A nanobody against the KH domain of ribosomal protein uS3

The starting design is a nanobody of 118 residues that lays its CDR loops across the helices and strands of the type-2 KH domain of small ribosomal subunit protein uS3, from Treponema pallidum. All structures and outcomes here are computed predictions, plausible but untested by experiment. Residues are numbered sequentially along each chain, not by an antibody scheme.

Target sequence: IRSMIRSFPECKNADIAEVEIVRHPQRVTVVMHTARPGVVIGAKGVNIEKIGAEVQKRLNKKVQIKVKEIK

Starting nanobody: EVQLVESGGGLVQPGGSLRLSCAASGFIFALWSMSWVRQAPGKGLEWIGRIDTDGDTKYNPSLQSLVTISRDNSKNTLYLQMNSLRAEDTATYYCARRHDAGPLFDYWGQGTTVTVSS

Co-folded model of the target and the binder:
Amino acid sequence: IRSMIRSFPECKNADIAEVEIVRHPQRVTVVMHTARPGVVIGAKGVNIEKIGAEVQKRLNKKVQIKVKEIK
Amino acid sequence: EVQLVESGGGLVQPGGSLRLSCAASGFIFALWSMSWVRQAPGKGLEWIGRIDTDGDTKYNPSLQSLVTISRDNSKNTLYLQMNSLRAEDTATYYCARRHDAGPLFDYWGQGTTVTVSS
């Protein structure tokens, strides 16, 4: 999962320091630590929607994505 | 295409209650914080509150005793329950989308109008 998330072009440009994965019975929470949260989200949310859709498809679970800024 | 469609507005008597709905489509609803904002005639936008992806709510302190925000991710729907309505609550009510890490609302609905009048 971590390598899949890091492979997105949107994530490569975001300087992602860490990806945390929390699994629940019906949901997966992905916490992305990045210096550039706006890059992960993208204009009008295009990037984070792409990430969320692929994670949901691959794991067949609902997804929650949290983005935390690293200063 | 992202769409947010508010409904449930109308005429209500003072002291009454009303529940507004916001139907969401074209995006993964569960990824986003959702907010309600209103605009009274001749006034600016007033933030009512938001519900995050965990279901946690935060409200405008001036309104928090009158409103309850909820969401149903299985139906892609955001709700606003309003109680003890007064004439000053007459406004157009909008739902809006934002990510918790982002500073701005990126999509808004067309609004639904609530009129509180005898």

In CDR1, Ile28, Leu31 and Trp32 gather around the target helix that carries Glu49, and Leu31 also reaches the neighboring strand. In CDR2, Thr53 and Asp54 hydrogen bond to Gln64 on that strand, and Asp54 forms a salt bridge with target Lys66. CDR3 sets His99 among target Ile41, Ile48 and Val67, while its Arg97, Asp106 and Tyr107 meet Lys44 in a target loop. Each mutant is made from, and compared with, the best design so far, called the reference. At first this is the starting design.

The first mutant combines Phe27Asp, Ile28Val and Ala101Pro. In the reference, Phe27 only grazes target Glu49, Ile28 rests against target Glu49, Gly52 and Ala53, and Ala101 touches target Val67. The combination is predicted to destabilize the complex. The mutant cannot be placed reliably on the target, so its contacts are unknown, and no single change can be blamed.

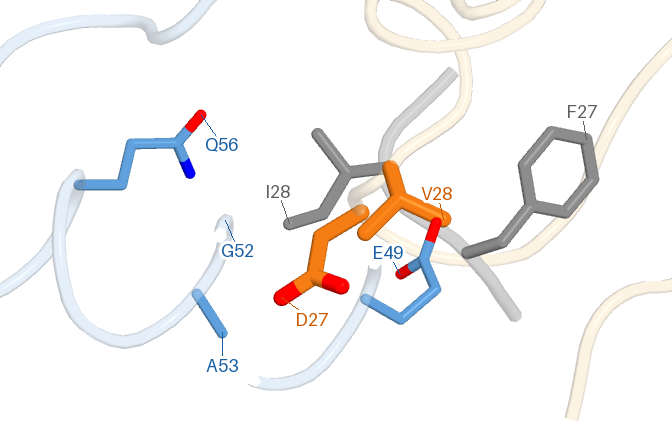
Ile28Val and Phe27Asp laid onto the reference pose, with old side chains in gray, new ones in orange, and target Glu49, Gly52, Ala53 and Gln56 in blue. Dashes in these pictures mark polar contacts in a single prediction; the text goes by what most predictions agree on, which may be fewer bonds.

Ile28Tyr changes only the isoleucine lying along the target helix, whose backbone also hydrogen bonds to target Glu49. This is predicted to destabilize the complex, and no dependable binding arrangement emerges. Glycine and alanine make a helix surface that a compact side chain can approach closely, and a tyrosine ring may be too bulky for that fit.

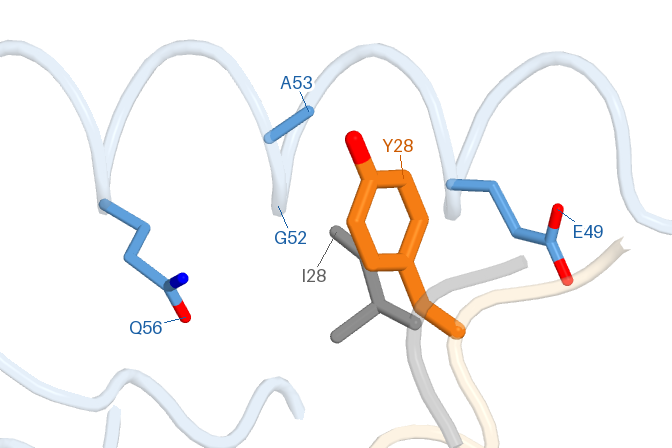
Ile28Tyr with target Glu49, Gly52, Ala53 and Gln56.

Thr53Tyr replaces a small CDR2 residue that both leans on target Gln64 and hydrogen bonds to it. The prediction is a less stable complex, with the nanobody's position uncertain. Tyrosine still offers a hydroxyl group, but holds it much farther from the backbone, probably too far to serve the same partner.

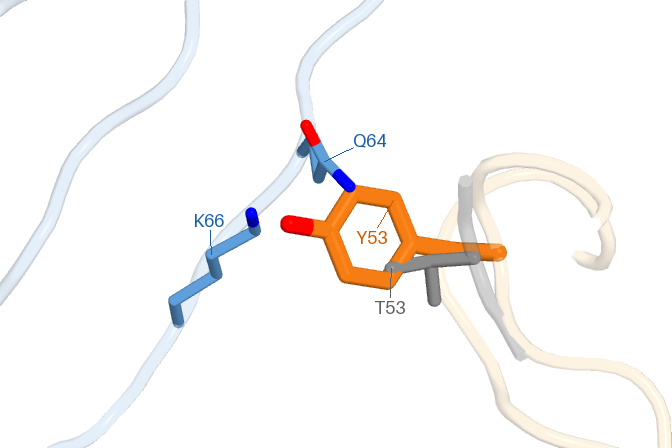
Thr53Tyr laid onto the reference pose, beside target Gln64 and Lys66.

Thr53Gln puts a flexible amide at the same contact with target Gln64. It too is predicted to destabilize the complex, again without a trustworthy pose. Glutamine is a capable hydrogen bond partner, so polarity alone seems insufficient here, and threonine's short reach may be what matters.

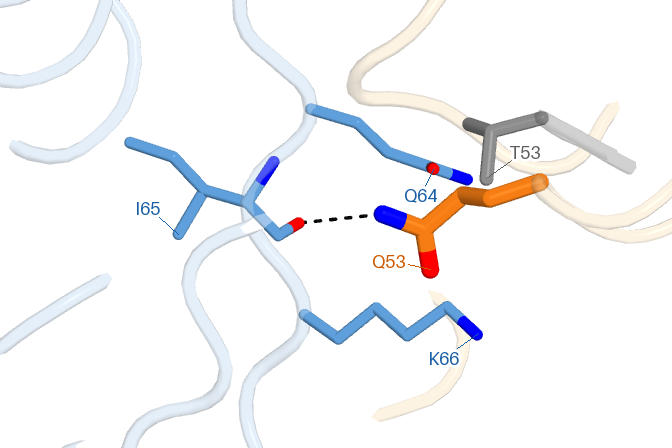
Thr53Gln with target Gln64, Ile65 and Lys66.

Gly102Met adds a side chain in CDR3, where glycine makes only glancing contact with target Ile41. The change is predicted to stabilize the complex. Met102 now lies against Ile41, although binder Trp32 loses its packing against target Glu49. The likely gain comes from covering a hydrophobic target residue with a flexible, nonpolar side chain. This mutant becomes the reference.

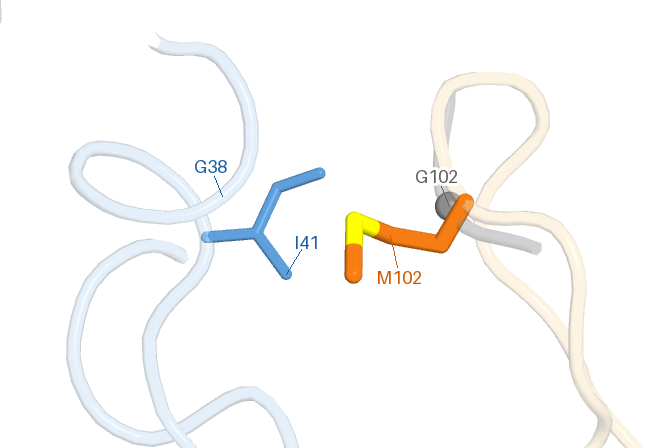
Gly102Met with target Gly38 and Ile41.

The next mutant carries Trp32Asn, Asp106Glu and Tyr107Met. Trp32 covers target Gly45 and Ile48 and hydrogen bonds to Glu49, Asp106 skims target Lys44 and Gly45, and Tyr107 rests on that lysine. Together the changes are predicted to destabilize the complex greatly, leaving no reliable pose. Losing the broad tryptophan ring is a plausible cause, but this mutant cannot separate it from the other changes.

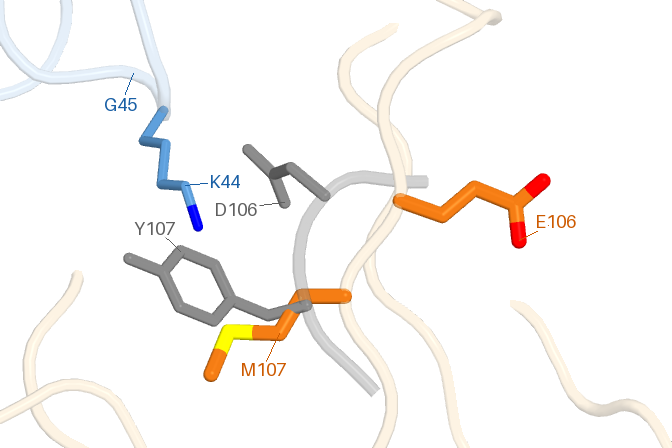
Asp106Glu and Tyr107Met laid onto the reference pose, near target Lys44 and Gly45.

Ala30Leu enlarges a CDR1 residue that just reaches target Val63. A large stabilization of the complex is predicted. Leu30 spreads over Arg27, Lys62, Val63 and Gln64 on the target's strands, and the backbone of binder framework residue Asn73 gains a hydrogen bond to target Lys62. Long polar side chains have nonpolar stems, and leucine probably fills space against them that alanine leaves empty. Leu30 joins Met102 in the reference.

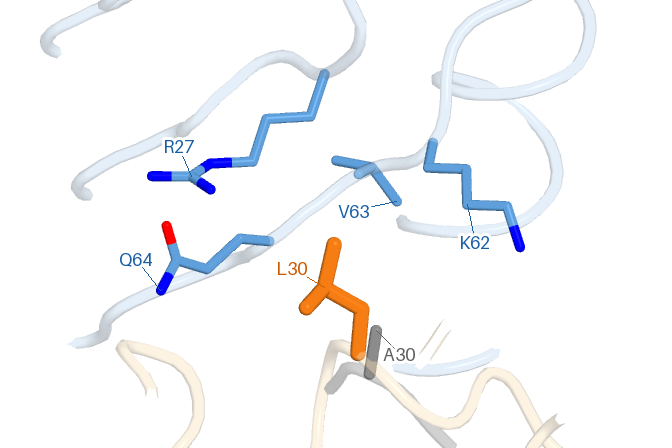
Ala30Leu with target Arg27, Lys62, Val63 and Gln64.

Tyr107Arg exchanges the ring resting on target Lys44 for a positively charged side chain. The predicted stability of the complex is essentially unchanged. Arg107 hardly meets the lysine, the backbone of binder Asp106 loses a hydrogen bond to it, and binder His99 loses contact with target Ile48. These losses cost little, which suggests that the tyrosine is dispensable. With no gain, the reference stays as it is.

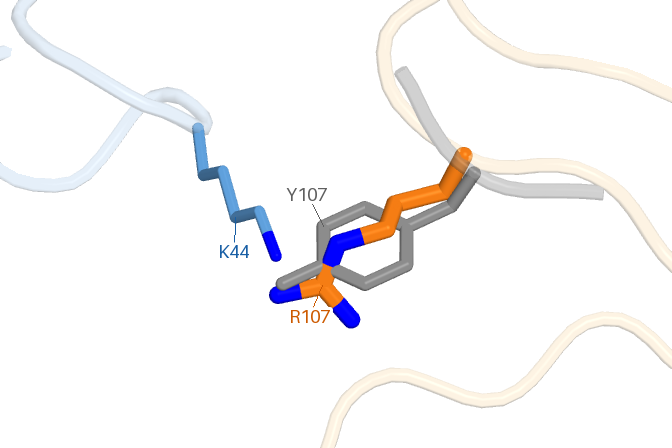
Tyr107Arg with target Lys44.

Ile28Phe brings an aromatic ring to a position that now touches target Glu49, Gly52, Ala53 and Gln56. It is predicted to destabilize the complex strongly. Phe28 keeps the backbone hydrogen bond and most of those neighbors, but loses Gly52. Binder Leu31 also leaves target Val63, while the backbone of binder Thr53 gains a bond to target Gln64. As with tyrosine, a ring seems to fit this helix surface poorly, however hydrophobic it is.

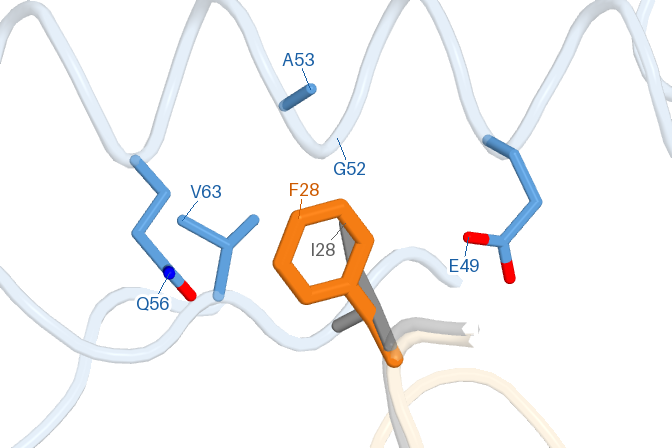
Ile28Phe with target Glu49, Gly52, Ala53, Gln56 and Val63.

Leu31Ile, Asp106Ala and Tyr107Ser come together. Leu31 contacts target Glu49, Val63, Gln64 and Ile65, while the backbone of Asp106 and the side of Tyr107 engage target Lys44. This set is predicted to stabilize the complex. Ile31 sits against target Ile48 and Ile65, Ala106 touches Lys44, and Ser107 has no lasting target contact. Binder Ile28 trades target Ala53 for Val63, and binder Trp32 gives up target Ile48. Isoleucine may suit the hydrophobic patch between helix and strand, but the credit cannot be divided among the changes. All three enter the reference.

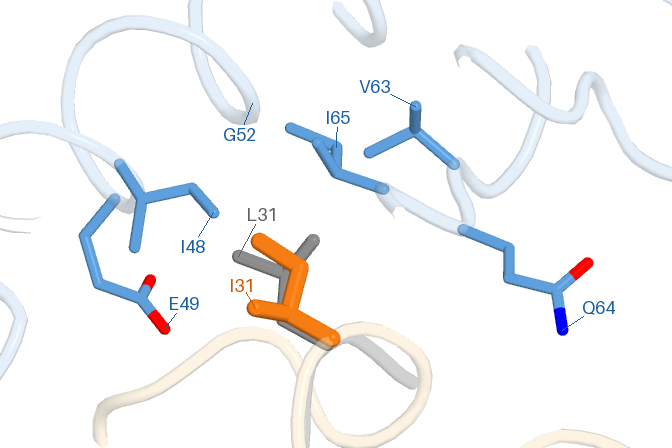
Leu31Ile with target Ile48, Glu49, Gly52, Val63, Gln64 and Ile65.

Ile31Val trims one carbon from the side chain touching target Ile48 and Ile65. The complex is predicted to be greatly destabilized. Val31 still reaches both residues, and binder Leu30 gains a backbone hydrogen bond with Ile65. However, binder His99 loses its contact with Ile48 and its bond to the Ile65 backbone. The shorter side chain may let CDR1 settle differently, at the expense of CDR3.

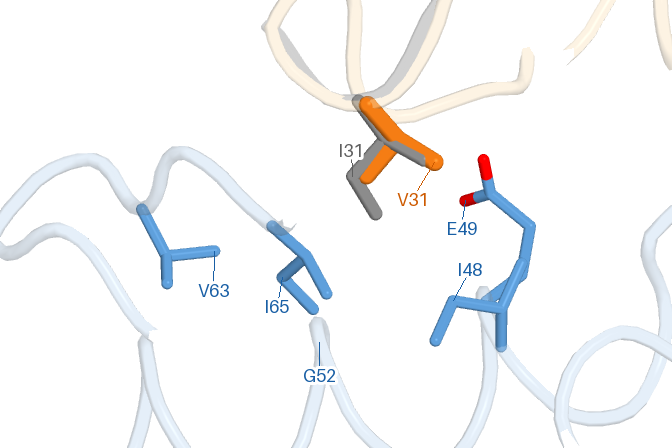
Ile31Val with target Ile48, Glu49, Gly52, Val63 and Ile65.

Leu30His replaces a leucine whose steady contact in the current reference is target Gln64. This is predicted to destabilize the complex by a wide margin. His30 touches target Lys62 and hydrogen bonds to target Gln56 and the backbone of Val63. Around it, binder Ile28 moves from target Gln56 and Val63 to Ala53, binder Ile31 loses target Ile65, and binder Trp32 gains packing on the helix. The new hydrogen bonds probably fail to repay the disturbed nonpolar contacts, since polar groups must shed water to form them.

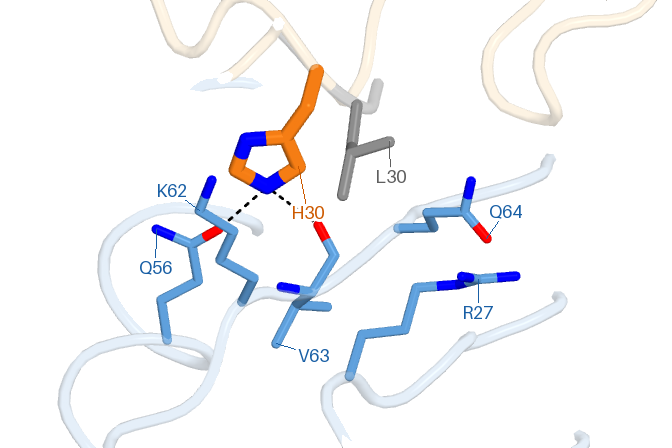
Leu30His with target Arg27, Gln56, Lys62, Val63 and Gln64.

Ile28Asn puts a polar residue of similar size where isoleucine meets target Glu49, Gly52, Gln56 and Val63. A large destabilization is predicted. Asn28 retains the backbone bond to Glu49 and adds a bond to the backbone of Val63, but the packing disappears. Binder Asn73 and His99 also lose their hydrogen bonds to the target, and His99 leaves target Ile48. Position 28 appears to need nonpolar surface as well as a suitable size.

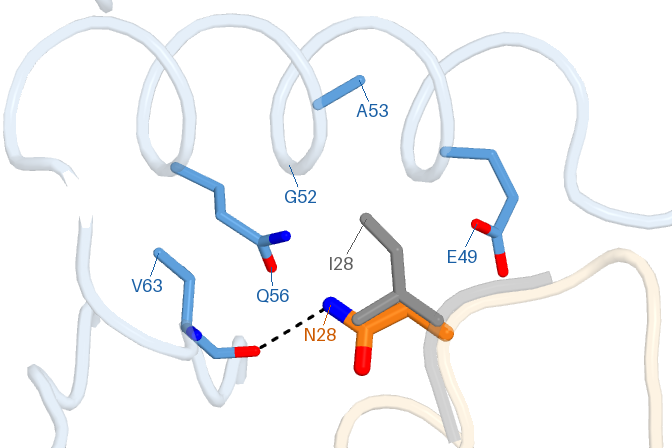
Ile28Asn with target Glu49, Gly52, Ala53, Gln56 and Val63.

Trp32Asn now appears alone, removing the ring that lies over target Gly45 and hydrogen bonds to Glu49. It is predicted to destabilize the complex severely, and the nanobody has no well-defined placement. This change is therefore damaging even without its earlier companions. Asparagine can donate a hydrogen bond, but presumably lacks both the reach and the flat surface of tryptophan.

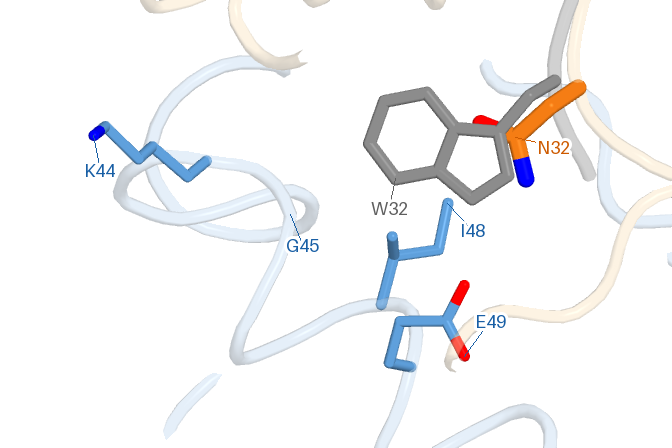
Trp32Asn laid onto the reference pose, with target Lys44, Gly45, Ile48 and Glu49.

Asp54Ile substitutes a hydrophobic side chain for the carboxylate that hydrogen bonds to target Gln64 and pairs with target Lys66. The predicted complex is far less stable. Ile54 only brushes Gln64, and renewed contact between binder Trp32 and target Ile48 does not compensate. The likely cost is the loss of the salt bridge and hydrogen bond, neither of which an isoleucine side chain can form.

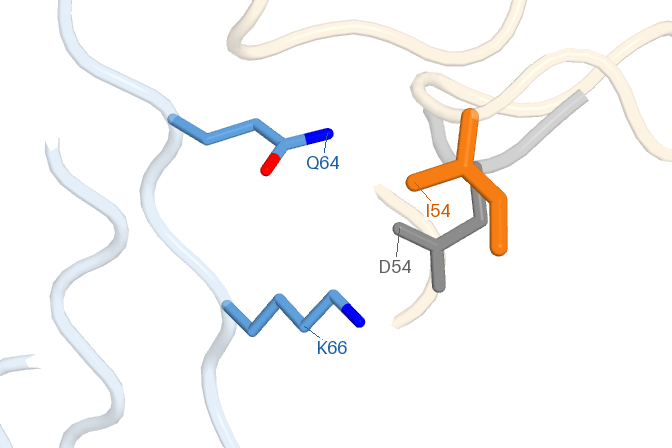
Asp54Ile with target Gln64 and Lys66.

Phe27Asp, by itself, alters a binder residue that has only marginal contact with target Glu49. It is predicted to destabilize the complex greatly. Asp27 merely skims target Glu49, Ala53 and Gln56, but the contacts of CDR1 rearrange. Despite some gains along the loop, binder Ile28 loses its backbone bond to Glu49 and its packing against target Glu49 and Val63. Phenylalanine may support the loop's shape, and a negative charge near the glutamate may add repulsion. A residue can thus matter while hardly touching the target.

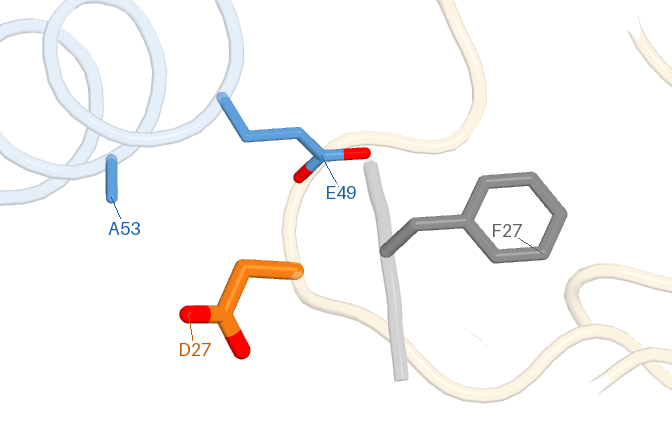
Phe27Asp with target Glu49 and Ala53.

His99Phe changes the ring that sits among target Ile41, Ile48 and Val67 and hydrogen bonds to the backbone of Ile65. Strong destabilization of the complex is predicted. Phe99 keeps the hydrophobic neighbors but cannot make that bond. Binder Arg97 also loses its bond to the backbone of target Lys44, although the backbone of binder Thr53 gains one to target Gln64. Even in these greasy surroundings, histidine's ring nitrogen seems important, perhaps for holding CDR3 in position.

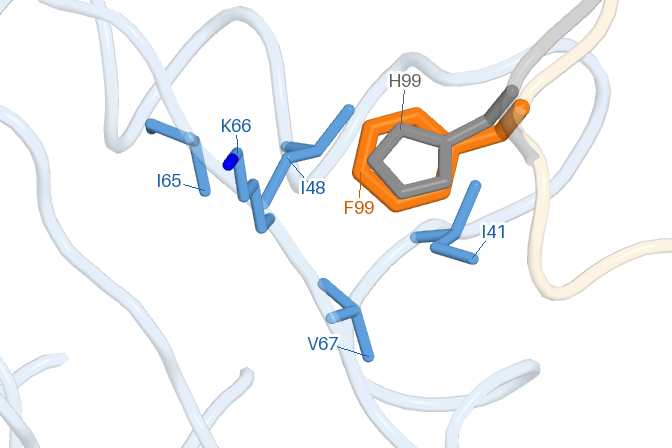
His99Phe with target Ile41, Ile48, Ile65, Lys66 and Val67.

Thr53His places a polar ring where threonine touches and hydrogen bonds to target Gln64. This is predicted to destabilize the complex sharply. His53 contacts target Gln64 and Lys66, but now bonds to Gln64 through its backbone, and binder Asn73 loses its bond to target Lys62. Tyrosine, glutamine and histidine are all larger than threonine, so a preference for a small polar side chain would account for all three results.

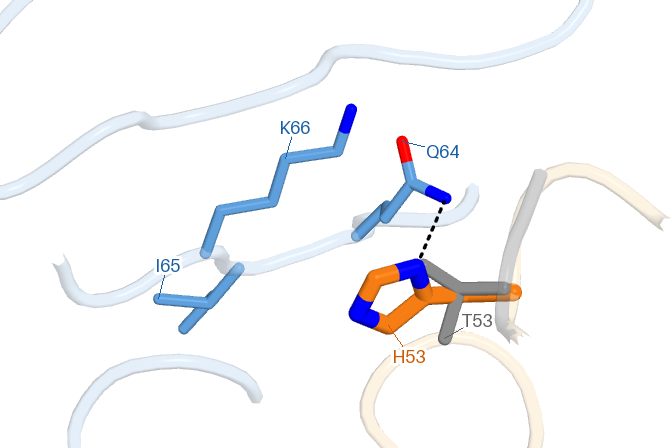
Thr53His with target Gln64, Ile65 and Lys66.

Another mutant combines Ile28His, Thr53His and Met102Tyr. Ile28 lies against target Glu49, Gly52, Gln56 and Val63, Thr53 engages target Gln64, and Met102 covers target Gly38 and Ile41. The combination is predicted to destabilize the complex greatly, and its pose is too uncertain to assign contacts. Thr53His is unfavorable alone and other rings fare poorly at position 28, so the result says little about tyrosine at 102.

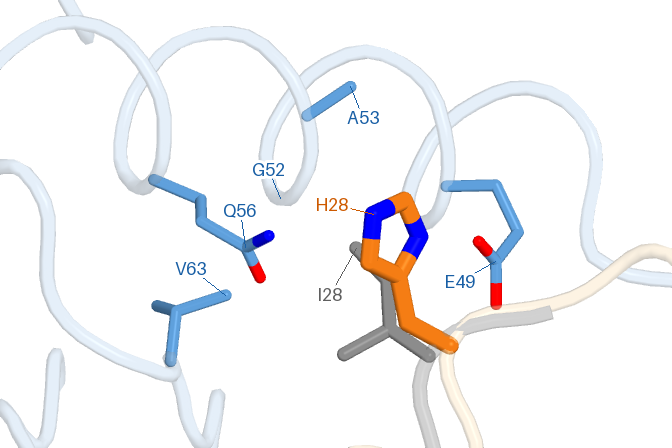
Ile28His with target Glu49, Gly52, Ala53, Gln56 and Val63.

The best design of the series carries Ala30Leu, Leu31Ile, Gly102Met, Asp106Ala and Tyr107Ser. Its interface is modelled with confidence, and its complex is predicted to be far more stable than that of the starting design.

Final nanobody: EVQLVESGGGLVQPGGSLRLSCAASGFIFLIWSMSWVRQAPGKGLEWIGRIDTDGDTKYNPSLQSLVTISRDNSKNTLYLQMNSLRAEDTATYYCARRHDAMPLFASWGQGTTVTVSS

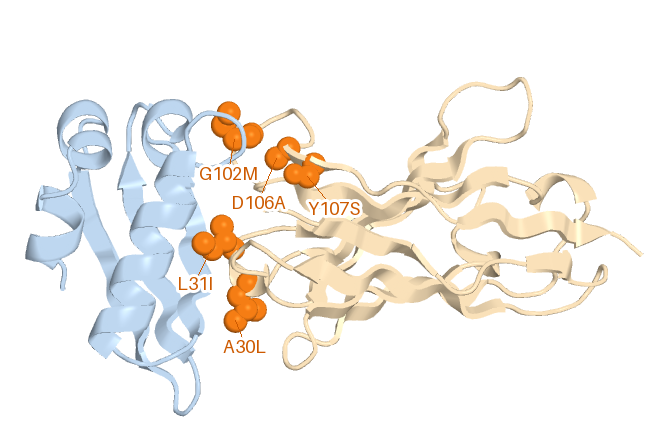
The whole final complex, with the target in pale blue, the nanobody in pale orange, and side chains that differ from the start as orange spheres.

Against this target, the predictions favor closely fitted nonpolar side chains in CDR1: isoleucine at 28 against the helix around target Gly52, leucine at 30 on the strand, and tryptophan at 32 over target Gly45, bonded to Glu49. At 31, against target Ile48 and Ile65, isoleucine is clearly preferred to valine, while its advantage over leucine is not isolated. Binder Phe27 is favored too, probably as support for the loop. In CDR3, methionine at 102 is preferred to glycine and covers target Ile41.

The predictions also favor specific polar partners for the target strand: a small threonine at binder position 53 for Gln64, aspartate at 54 for Gln64 and Lys66, and histidine at 99 for the backbone of Ile65. Binder positions 106 and 107, near target Lys44, appear more permissive and accept small residues. The changes to avoid are rings or polar side chains at 28, histidine at 30, shrinkage at 31 or 32, larger residues at 53, aspartate at 27, and nonpolar replacements that remove the polar bonds at 54 and 99.